The antibody covered a patch on a cupin type-2 domain-containing protein from Flavihumibacter, made of a largely hydrophobic stretch of strand, several neighbouring loops and the edge of a short helix. All structures and outcomes described here came from computer predictions, and none was measured in the laboratory.

Target sequence: MLHLNDIPAKEFLPGLFGKMLHGESSTLGVWEIRKGAVIPEHSHVNEQITYITEGELQMTIGGKTTVFGPGNVQVIPPNVPHSGLALTDCRVIDSWTPVREAYR

Starting antibody variable domains: VH: QVQLEQSGAEVKKPGSSVKVSCKASGPNFTGNTLSWVRQAPGQGLEWMGRIFTNVGIANYAQKFQGRVTFTADKSTATSYMELRSLKSEDTAVYYCARMISDLLIIKFDVWGLGTTVTVSS VL: DIVMTQSPLSLPVIPGEPASISCRSSQSLLAGSYGNLLDWYLQKPGQSPQLLIYLASKLASGVPDRFSGSGSGTDFTLTISRVEAEDVGVYYCLQANHTPPFTFGGGTKLEIK

Here is the predicted structure of the unmutated complex.
Amino acid sequence: MLHLNDIPAKEFLPGLFGKMLHGESSTLGVWEIRKGAVIPEHSHVNEQITYITEGELQMTIGGKTTVFGPGNVQVIPPNVPHSGLALTDCRVIDSWTPVREAYR
Amino acid sequence: QVQLEQSGAEVKKPGSSVKVSCKASGPNFTGNTLSWVRQAPGQGLEWMGRIFTNVGIANYAQKFQGRVTFTADKSTATSYMELRSLKSEDTAVYYCARMISDLLIIKFDVWGLGTTVTVSS
Amino acid sequence: DIVMTQSPLSLPVIPGEPASISCRSSQSLLAGSYGNLLDWYLQKPGQSPQLLIYLASKLASGVPDRFSGSGSGTDFTLTISRVEAEDVGVYYCLQANHTPPFTFGGGTKLEIK
């Protein structure tokens, strides 16, 4: 059993702080995102499920822009481009399948 | 290994348009992002834009905004670059390149052979 | 747009000797803890460009280990430890700083003396 406090955080991009837990077939990411942080448009082969636990995160997914707040969940299919803008400080949980090798 | 096959050379007059194709072939085709890069004679490489071929969303360099359109046909694994209102300065070799466009890794790992477009009266 | 400046423009070398090519960016290419968003490409005579190095220092698949990349922030170097005849061509750096546009350096032509 691991505690989240035992996983070191990394600053992936300015204001985007993440803790990654890699299994054999999936990755769980726990993000703390500073207000104003930009997540540039990108895509990956992994199916992503995004869960907003705190704050408001503006996401553009497949060209459609929506503001996500606490309790909002979203499946991002494989290879669909997405980007984000934190309108407040945010806490976000992401999952990826298969394992998100780029974040190891 | 993925290969990118481009259409043949074109000779065009000023004011016309050109449409260059880029067909992906090979096992395990996973290219969901293509970039178009051009090279004028004796000059360096110039990025024109990219397309996320899965959904057809494109981003263009400002210099080409309004003059260029990228499209993709997933059923044929073929992407297209159309450049309109051609000028003599558009004479160049036009490359398509598969782009890994992930958050922390951006690289052009597979390139087409290029398509020469000559614009002359 | 980020301006990429390469030097020298032309680099004549003797086979078997080392070579170094410089690339400078107008802005830092450092991406948090993951490194620098800089690629190196080689365009051999009559060929398409090919990827040599990404993330400033990581060798692309199939590239000989005589090639290496170094640098951080705004200053980057491609090094060839022992130049071979097949290494001739034009070398380009590319800033790939996650937000378009992506911009190439002007190129460095490597030639055998």
């Amino acid at each position: 059993m691991l505690h989240l406090n035992d996983i070191p955080a990394k600053e992936f991009l300015p204001g985007l702080f993440g803790k990654m837990l890699h299994g054999e077939s999936s990755t769980l990411g726990v993000w703390e995102i500073r207000k104003g942080a930009v997540i540039p448009e990108h895509s990956h082969v992994n199916e992503q499920i995004t869960y907003i636990t705190e704050g408001e995160l503006q996401m553009t997914i497949g060209g459609k822009t929506t503001v996500f707040g606490p309790g909002n969940v979203q499946v991002i299919p494989p290879n669909v481009p997405h980007s984000g803008l934190a309108l407040t400080d945010c806490r976000v949980i992401d999952s990826w399948t298969p394992v998100r090798e780029a974040y190891r | 290994q993925v290969q990118l096959e481009q259409s043949g050379a074109e000779v065009k007059k000023p004011g016309s348009s050109v449409k260059v194709s880029c067909k992906a072939s090979g096992p395990n085709f996973t290219g969901n992002t293509l970039s178009w890069v051009r090279q004028a004679p004796g000059q360096g490489l110039e990025w024109m834009g990219r397309i996320f071929t899965n959904v057809g969303i494109a981003n263009y360099a400002q210099k080409f905004q309004g003059r260029v359109t990228f499209t993709a046909d997933k059923s044929t694994a073929t992407s297209y670059m159309e450049l309109r209102s051609l000028k003599s300065e558009d004479t160049a070799v036009y490359y398509c390149a598969r782009m890994i466009s992930d958050l922390l890794i951006i690289k052009f790992d597979v390139w087409g052979l290029g398509t020469t477009v000559t614009v002359s009266s | 747009d980020i301006v990429m400046t390469q030097s020298p423009l032309s680099l004549p070398v003797i086979p078997g000797e080392p070579a170094s090519i410089s690339c400078r960016s107008s802005q830092s290419l450092l991406a948090g803890s993951y490194g620098n968003l800089l690629d190196w490409y080689l365009q051999k005579p009559g060929q398409s460009p090919q990827l040599l190095i990404y993330l400033a220092s990581k060798l692309a698949s199939g590239v000989p280990d005589r090639f290496s990349g170094s640098g951080s922030g705004t200053d980057f170097t491609l090094t060839i430890s022992r130049v071979e005849a097949e290494d001739v061509g034009v070398y380009y750096c590319l800033q790939a700083n996650h937000t378009p546009p992506f911009t190439f350096g002007g190129g460095t032509k490597l030639e055998i003396k």

Heavy-chain residues carry the prefix H:, light-chain residues carry L:, and target residues have no prefix. Numbering is sequential along each chain. Each trial was built on the baseline, the best design up to that point.

In the starting model, heavy-chain loop CDR-H2 lay against E41, S43, G62, N79 and P81. CDR-H3 reached from the hydrophobic F12 and L13 across P40, H42 and S43 to R100 and Y103. The light chain met E11, F12 and Y103 through CDR-L1, and P40 through CDR-L3.

Trial 1 combined H:V55N, H:I57L and L:A31Y, and scored far below the baseline. H:V55 had rested on P81 and H:I57 on G62, while L:A31 had only grazed F12 and L13. The variant could not be placed reliably, so its contacts were unknown. A polar amide may have been a poor partner for the proline ring.

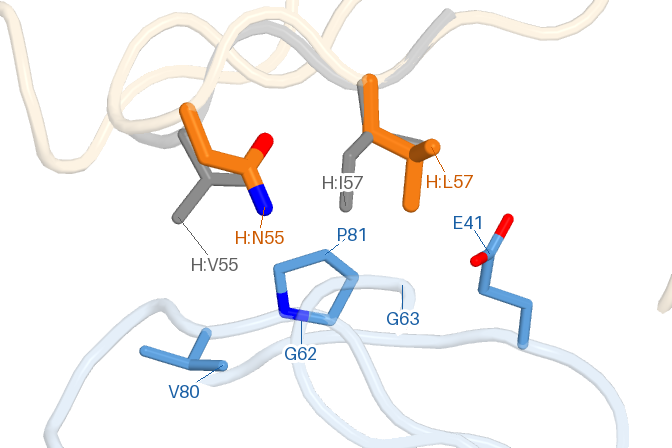
H:I57L and H:V55N near G62, V80 and P81, overlaid on the earlier pose, with old side chains gray, new ones orange and target residues blue. Here and below, any dashes link polar atoms that lie close in one sampled model; the text goes by what most predictions agree on, which may be fewer bonds.

With H:F52I, H:L103I and H:L104G, trial 2 fell far below the baseline. H:F52 had covered E41, S43 and P81; H:L103 had met L13, P40 and H42; and H:L104 had lain against F12, L13 and Y103. No dependable pose emerged, plausibly because losing a ring and an entire leucine side chain removed too much hydrophobic surface.

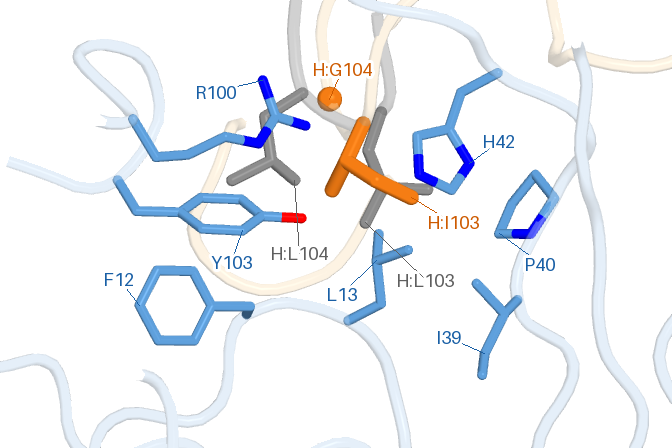
H:L103I and H:L104G beside F12, L13, H42 and Y103.

Trial 3 made H:D102T, H:L103F and H:I105R in CDR-H3 and scored far below the baseline. H:D102 had formed a salt bridge with R100, which neutral threonine could not replace, whereas H:I105 had merely brushed A102. The pose was uncertain, and crowding by the larger phenylalanine was another possible cause.

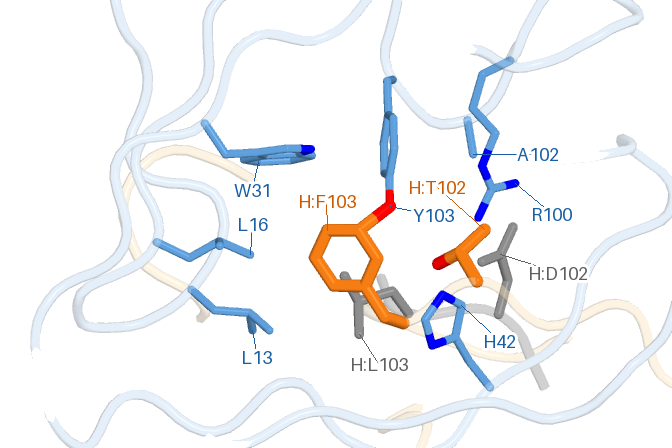
H:L103F and H:D102T near L13, H42 and R100.

H:T30N, H:N54A and H:M99L took trial 4 above the baseline, and all were kept. The smaller H:A54 still packed against N79, H:N30 gained a faint contact with it, and position H:99 remained without a steady partner. L:Y34 lost its packing and hydrogen bond with Y103. These contacts did not explain the improvement.

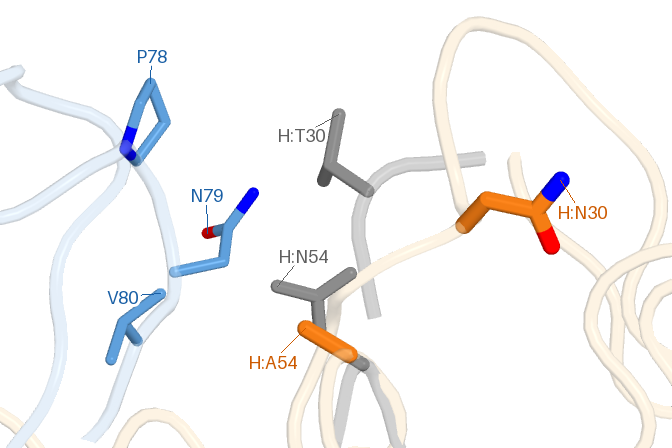
H:N54A and H:T30N beside P78, N79 and V80.

Trial 5, carrying H:S101G, L:G32Y and L:H98R, scored below the baseline. The new tyrosine reached L13 and P14, the arginine kept the histidine's contacts with L13 and P40, and H:R50 and H:N59 gained hydrogen bonds to E41. However, the backbone hydrogen bonds from H:S101 to S43 and from L:S33 to E11 disappeared. Glycine can make the same backbone bonds as serine, so its flexibility may have loosened CDR-H3.

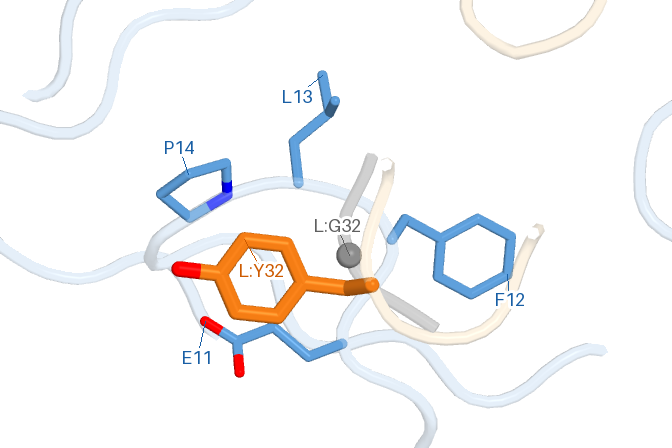
L:G32Y next to F12, L13 and P14.

The changes in trial 6 were H:L103Q, L:Y34F and L:H98Y, and the result lay below the baseline. Both light-chain rings found hydrophobic partners, including L13. The glutamine bonded to S43 through its backbone but gave up the leucine's packing on L13, P40 and H42. H:S101 also lost S43, H:L104 lost F12, and L:S33 lost a bond to E11. A polar side chain probably suited this greasy site poorly.

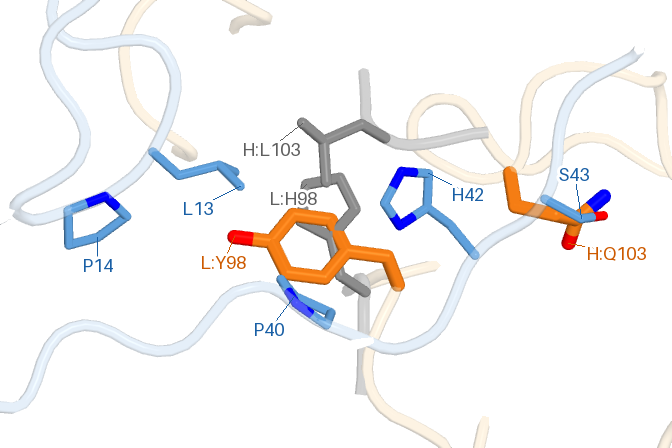
H:L103Q and L:H98Y near L13, P40, H42 and S43, with the old binder overlaid on the new pose.

Trial 7 brought together H:F52M, H:D102T, L:G32N and L:S33N, scoring far below the baseline. The model could not settle on a pose. As in trial 3, the charge that paired with R100 was gone, but so were the ring over P81 and the serine bonded to E11, leaving the cause unresolved.

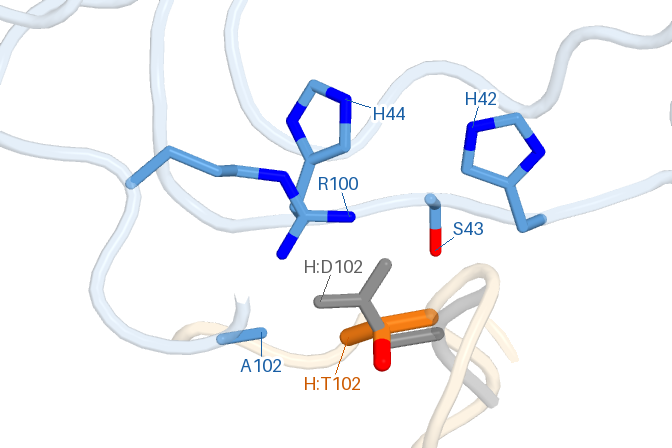
H:D102T near H42, H44 and R100.

H:T33P, L:A31L and L:Y34F left trial 8 about level with the baseline, and were not kept. The proline skimmed S43 as threonine had, and the leucine gained packing on L13. Meanwhile L:F34 loosened its contact with F12 and H:L103 lost P40, so gains and losses may have cancelled.

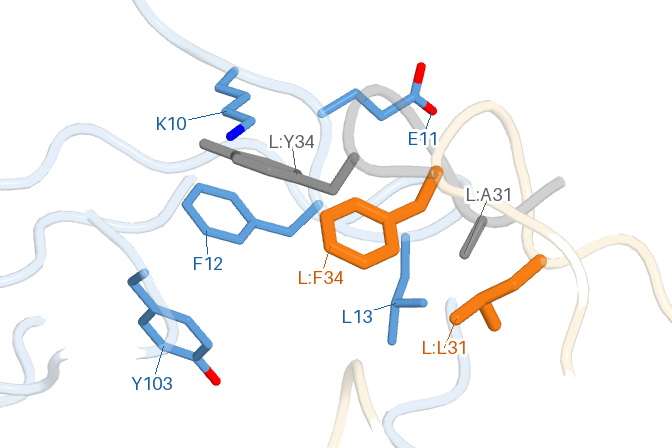
L:Y34F and L:A31L beside F12, L13 and Y103.

Trial 9 used H:G31T, H:T33P, H:S101N and H:I105V. It scored above the baseline and replaced it. In CDR-H1, H:T31 packed against N79 and hydrogen-bonded to it, where glycine had hardly made contact. H:N101 preserved the backbone bond to S43 and added a side-chain bond to the E41 backbone. H:P33 still only skimmed S43, H:V105 had no steady partner, and H:L103 lost P40. Short polar side chains meeting polar loop groups offered a plausible explanation, though no change was tested alone.

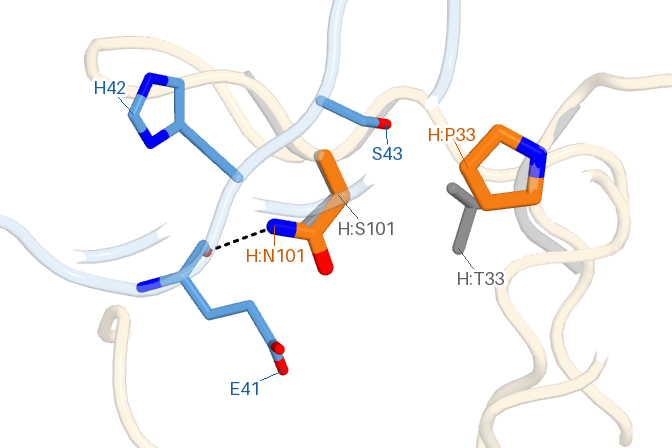
H:S101N and H:T33P alongside E41, H42 and S43.

For trial 10, H:F52Y, H:L104R and L:G32P gave a score far below the baseline. Tyrosine retained the phenylalanine's partners, and proline packed on L13 and P14, although L:S33 lost its backbone pairing with E11. The arginine left F12, L13 and Y103 to contact A102 and bond to its backbone. That bond probably made a poor substitute for burying leucine among hydrophobic side chains.

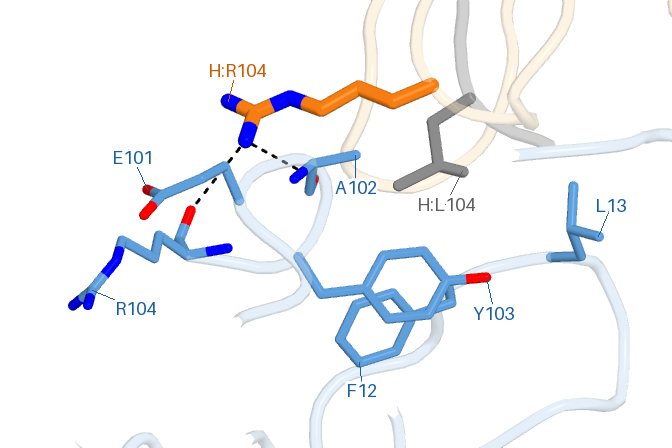
H:L104R near F12, L13, A102 and Y103.

Trial 11 introduced H:N32G, H:F108M and L:G32I, and rose above the baseline, so all were carried forward. H:G32 remained marginal at N79, L:I32 just brushed F12, and position H:108 had no steady contact before or after. L:S33 lost its backbone pairing with E11 but kept its side-chain bond. The contacts left the gain unexplained; an effect on loop shape was possible.

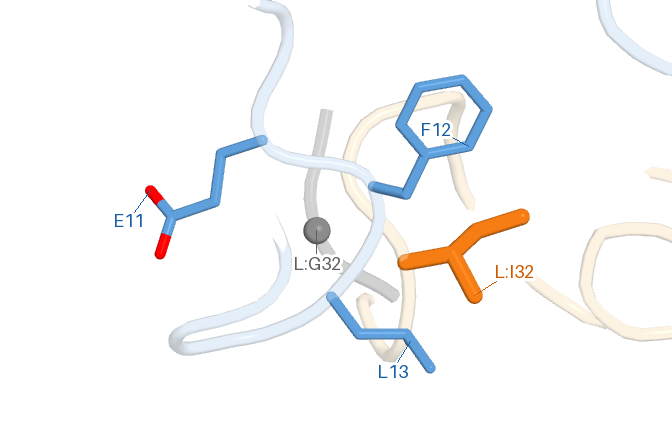
L:G32I beside E11, F12 and L13.

H:A54H, H:V55W and L:S33Y put trial 12 far below the baseline. Histidine stayed on N79, tryptophan added G62 to the valine's contacts with V80 and P81, and tyrosine traded the E11 backbone bond for packing and a hydrogen bond with K10. Broader contact brought no benefit, perhaps because these bulky rings fitted poorly where small residues had sat.

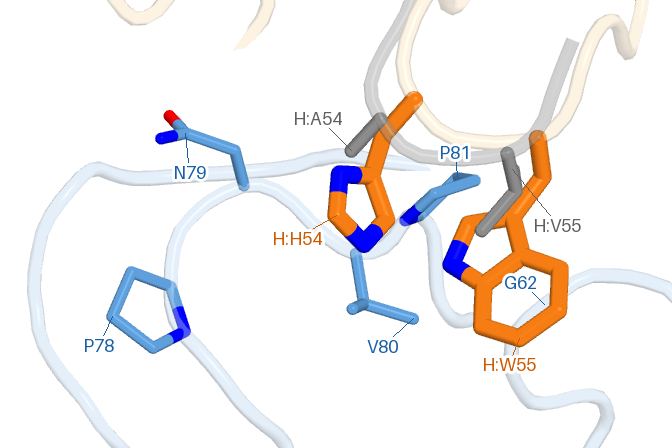
H:V55W and H:A54H near G62, N79, V80 and P81.

Trial 13 tested H:R50T, H:V55T and L:S33V and came in below the baseline. H:T55 kept V80 and P81. The short, neutral H:T50 lost the salt bridge to E41, and L:V33 packed on E11 and F12 but lacked the hydroxyl to bond with the E11 backbone. A new bond from H:N59 to E41 apparently did not compensate.

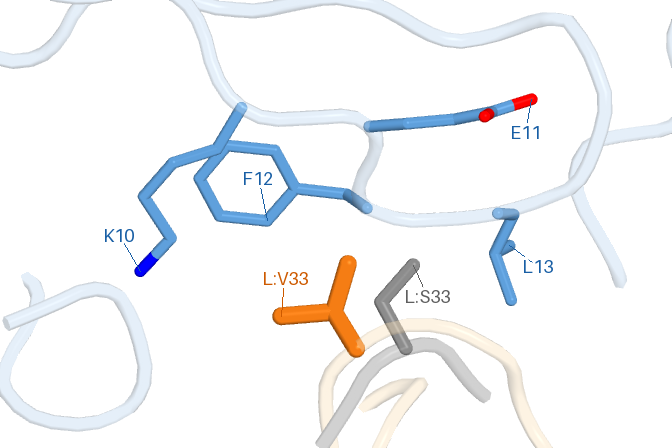
L:S33V next to K10, E11 and F12.

Combining H:T31H, H:F52R and L:Y34M, trial 14 scored far below the baseline. The arginine formed a salt bridge with E41 and kept P81, but no longer packed on S43. The histidine lost the hydrogen bond to N79, the methionine lost the tyrosine's contacts with K10 and F12, and H:I57 left G62. An extra charge pair seemed unable to offset these losses.

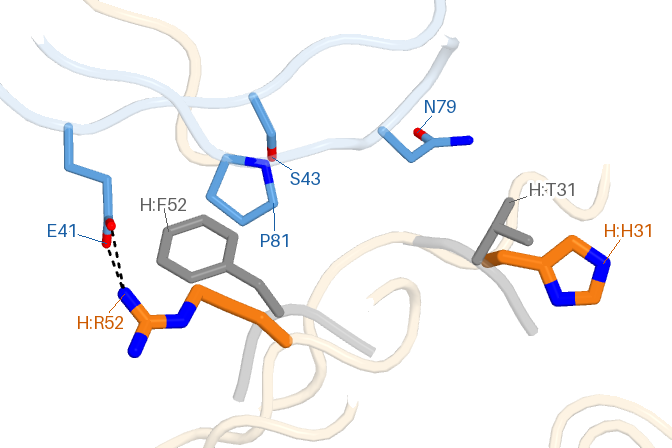
H:F52R and H:T31H near E41, S43, N79 and P81.

Trial 15 joined H:G32T, H:F52R and L:Y34D, and landed far below the baseline. The arginine again paired with E41, but the pose shifted, and CDR-H2 lost N79, V80 and G62. H:T32 had no steady contact. Neither did L:D34, a short acid that was probably ill suited to replacing a ring against F12.

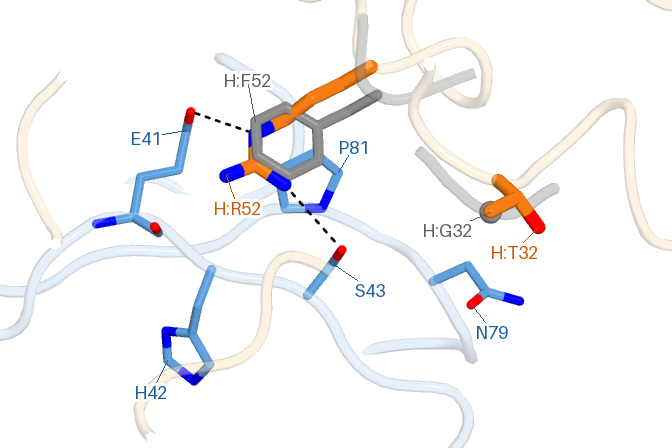
H:F52R and H:G32T near E41, N79 and P81.

H:P33L, H:R50M, H:F52R and H:L104V made up trial 16, which scored far below the baseline. H:R52 took over the E41 salt bridge that H:M50 could not make, and H:L33 only skimmed S43. The shorter H:V104 kept Y103 but exchanged F12 for A102. Every H:F52R variant, this one included, lost the packing of position H:52 on S43 and of H:I57 on G62, suggesting that the flat ring helped seat CDR-H2.

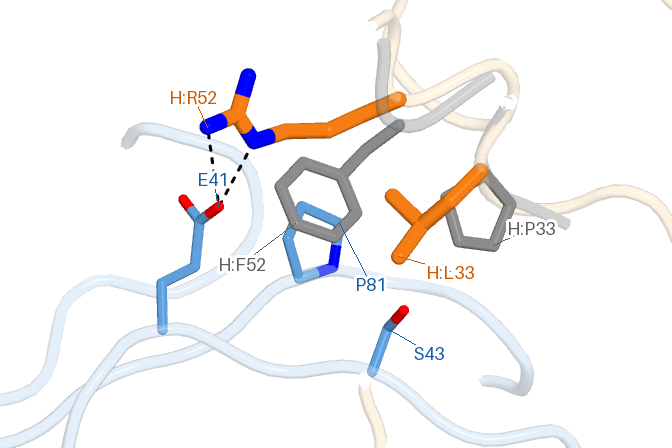
H:F52R and H:P33L beside E41, S43 and P81.

In trial 17, H:D102H, H:L103E and L:S33G dropped the score far below the baseline. No trustworthy pose was found. The changes removed the acid facing R100 and the hydroxyl bonded to E11, and put a charge where leucine had met L13 and H42. Any of these could have contributed.

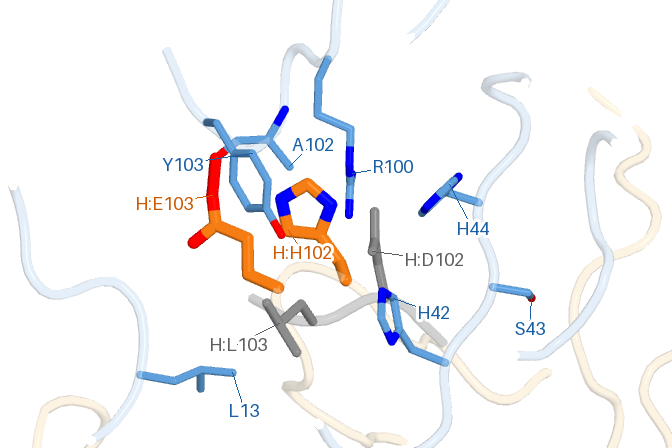
H:L103E and H:D102H near L13, H42 and R100.

Trial 18 applied H:D102A, H:L104D and L:S33L and scored far below the baseline. Its placement was unreliable. Alanine could not pair with R100, leucine could not make the serine's side-chain bond to E11, and aspartate was probably a poor match for the rings of F12 and Y103.

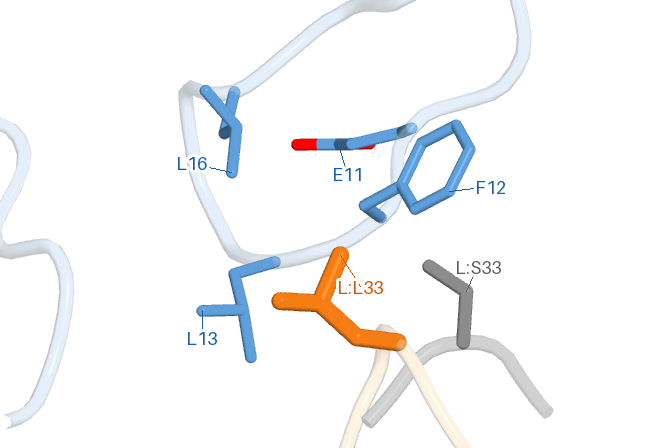
L:S33L near E11, F12 and L13, overlaid on the earlier pose.

The best design was that of trial 11, which scored far above the starting antibody and had a confidently predicted interface. It carried H:T30N, H:G31T, H:N32G, H:T33P, H:N54A, H:M99L, H:S101N, H:I105V, H:F108M and L:G32I.

Final antibody variable domains: VH: QVQLEQSGAEVKKPGSSVKVSCKASGPNFNTGPLSWVRQAPGQGLEWMGRIFTAVGIANYAQKFQGRVTFTADKSTATSYMELRSLKSEDTAVYYCARLINDLLVIKMDVWGLGTTVTVSS VL: DIVMTQSPLSLPVIPGEPASISCRSSQSLLAISYGNLLDWYLQKPGQSPQLLIYLASKLASGVPDRFSGSGSGTDFTLTISRVEAEDVGVYYCLQANHTPPFTFGGGTKLEIK

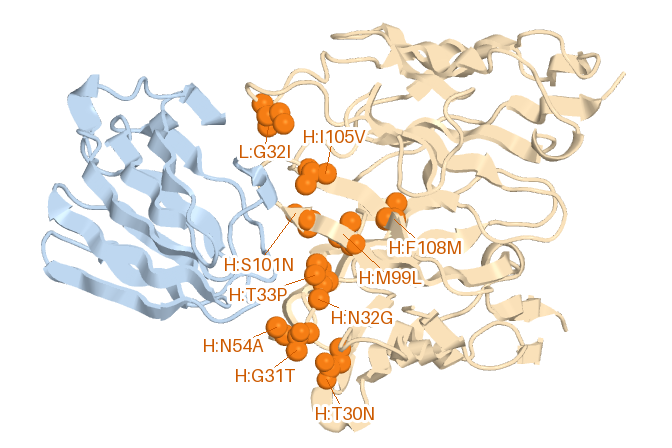
The whole final complex, with the target pale blue, the binder pale orange and side chains that differ from the start as orange spheres.

Because changes always came in groups, the preferences at single positions remained inferences. The predictions favored keeping a hydrophobic centre: H:F52 over E41, S43 and P81, H:L103 against L13 and H42, and H:L104 against F12 and Y103. They also favored the charge pairs of H:R50 with E41 and H:D102 with R100. Every variant that replaced H:D102 lacked a reliable pose.

Around that centre, the predictions favored short polar side chains, with H:T31 bonding to N79, L:S33 to the E11 backbone, and H:N101 pairing with S43 through its backbone. Modest nonpolar residues at H:54, H:55 and H:57 suited the surface of N79, V80, P81 and G62, while rings at L:34 and L:98 covered F12 and the L13 and P40 patch.

The designs that improved altered mainly peripheral or non-contacting residues. The predictions argued against polar or charged replacements for the central leucines, trading the H:F52 ring for another salt bridge, and loading bulky rings onto the small residues facing N79, P81 and E11.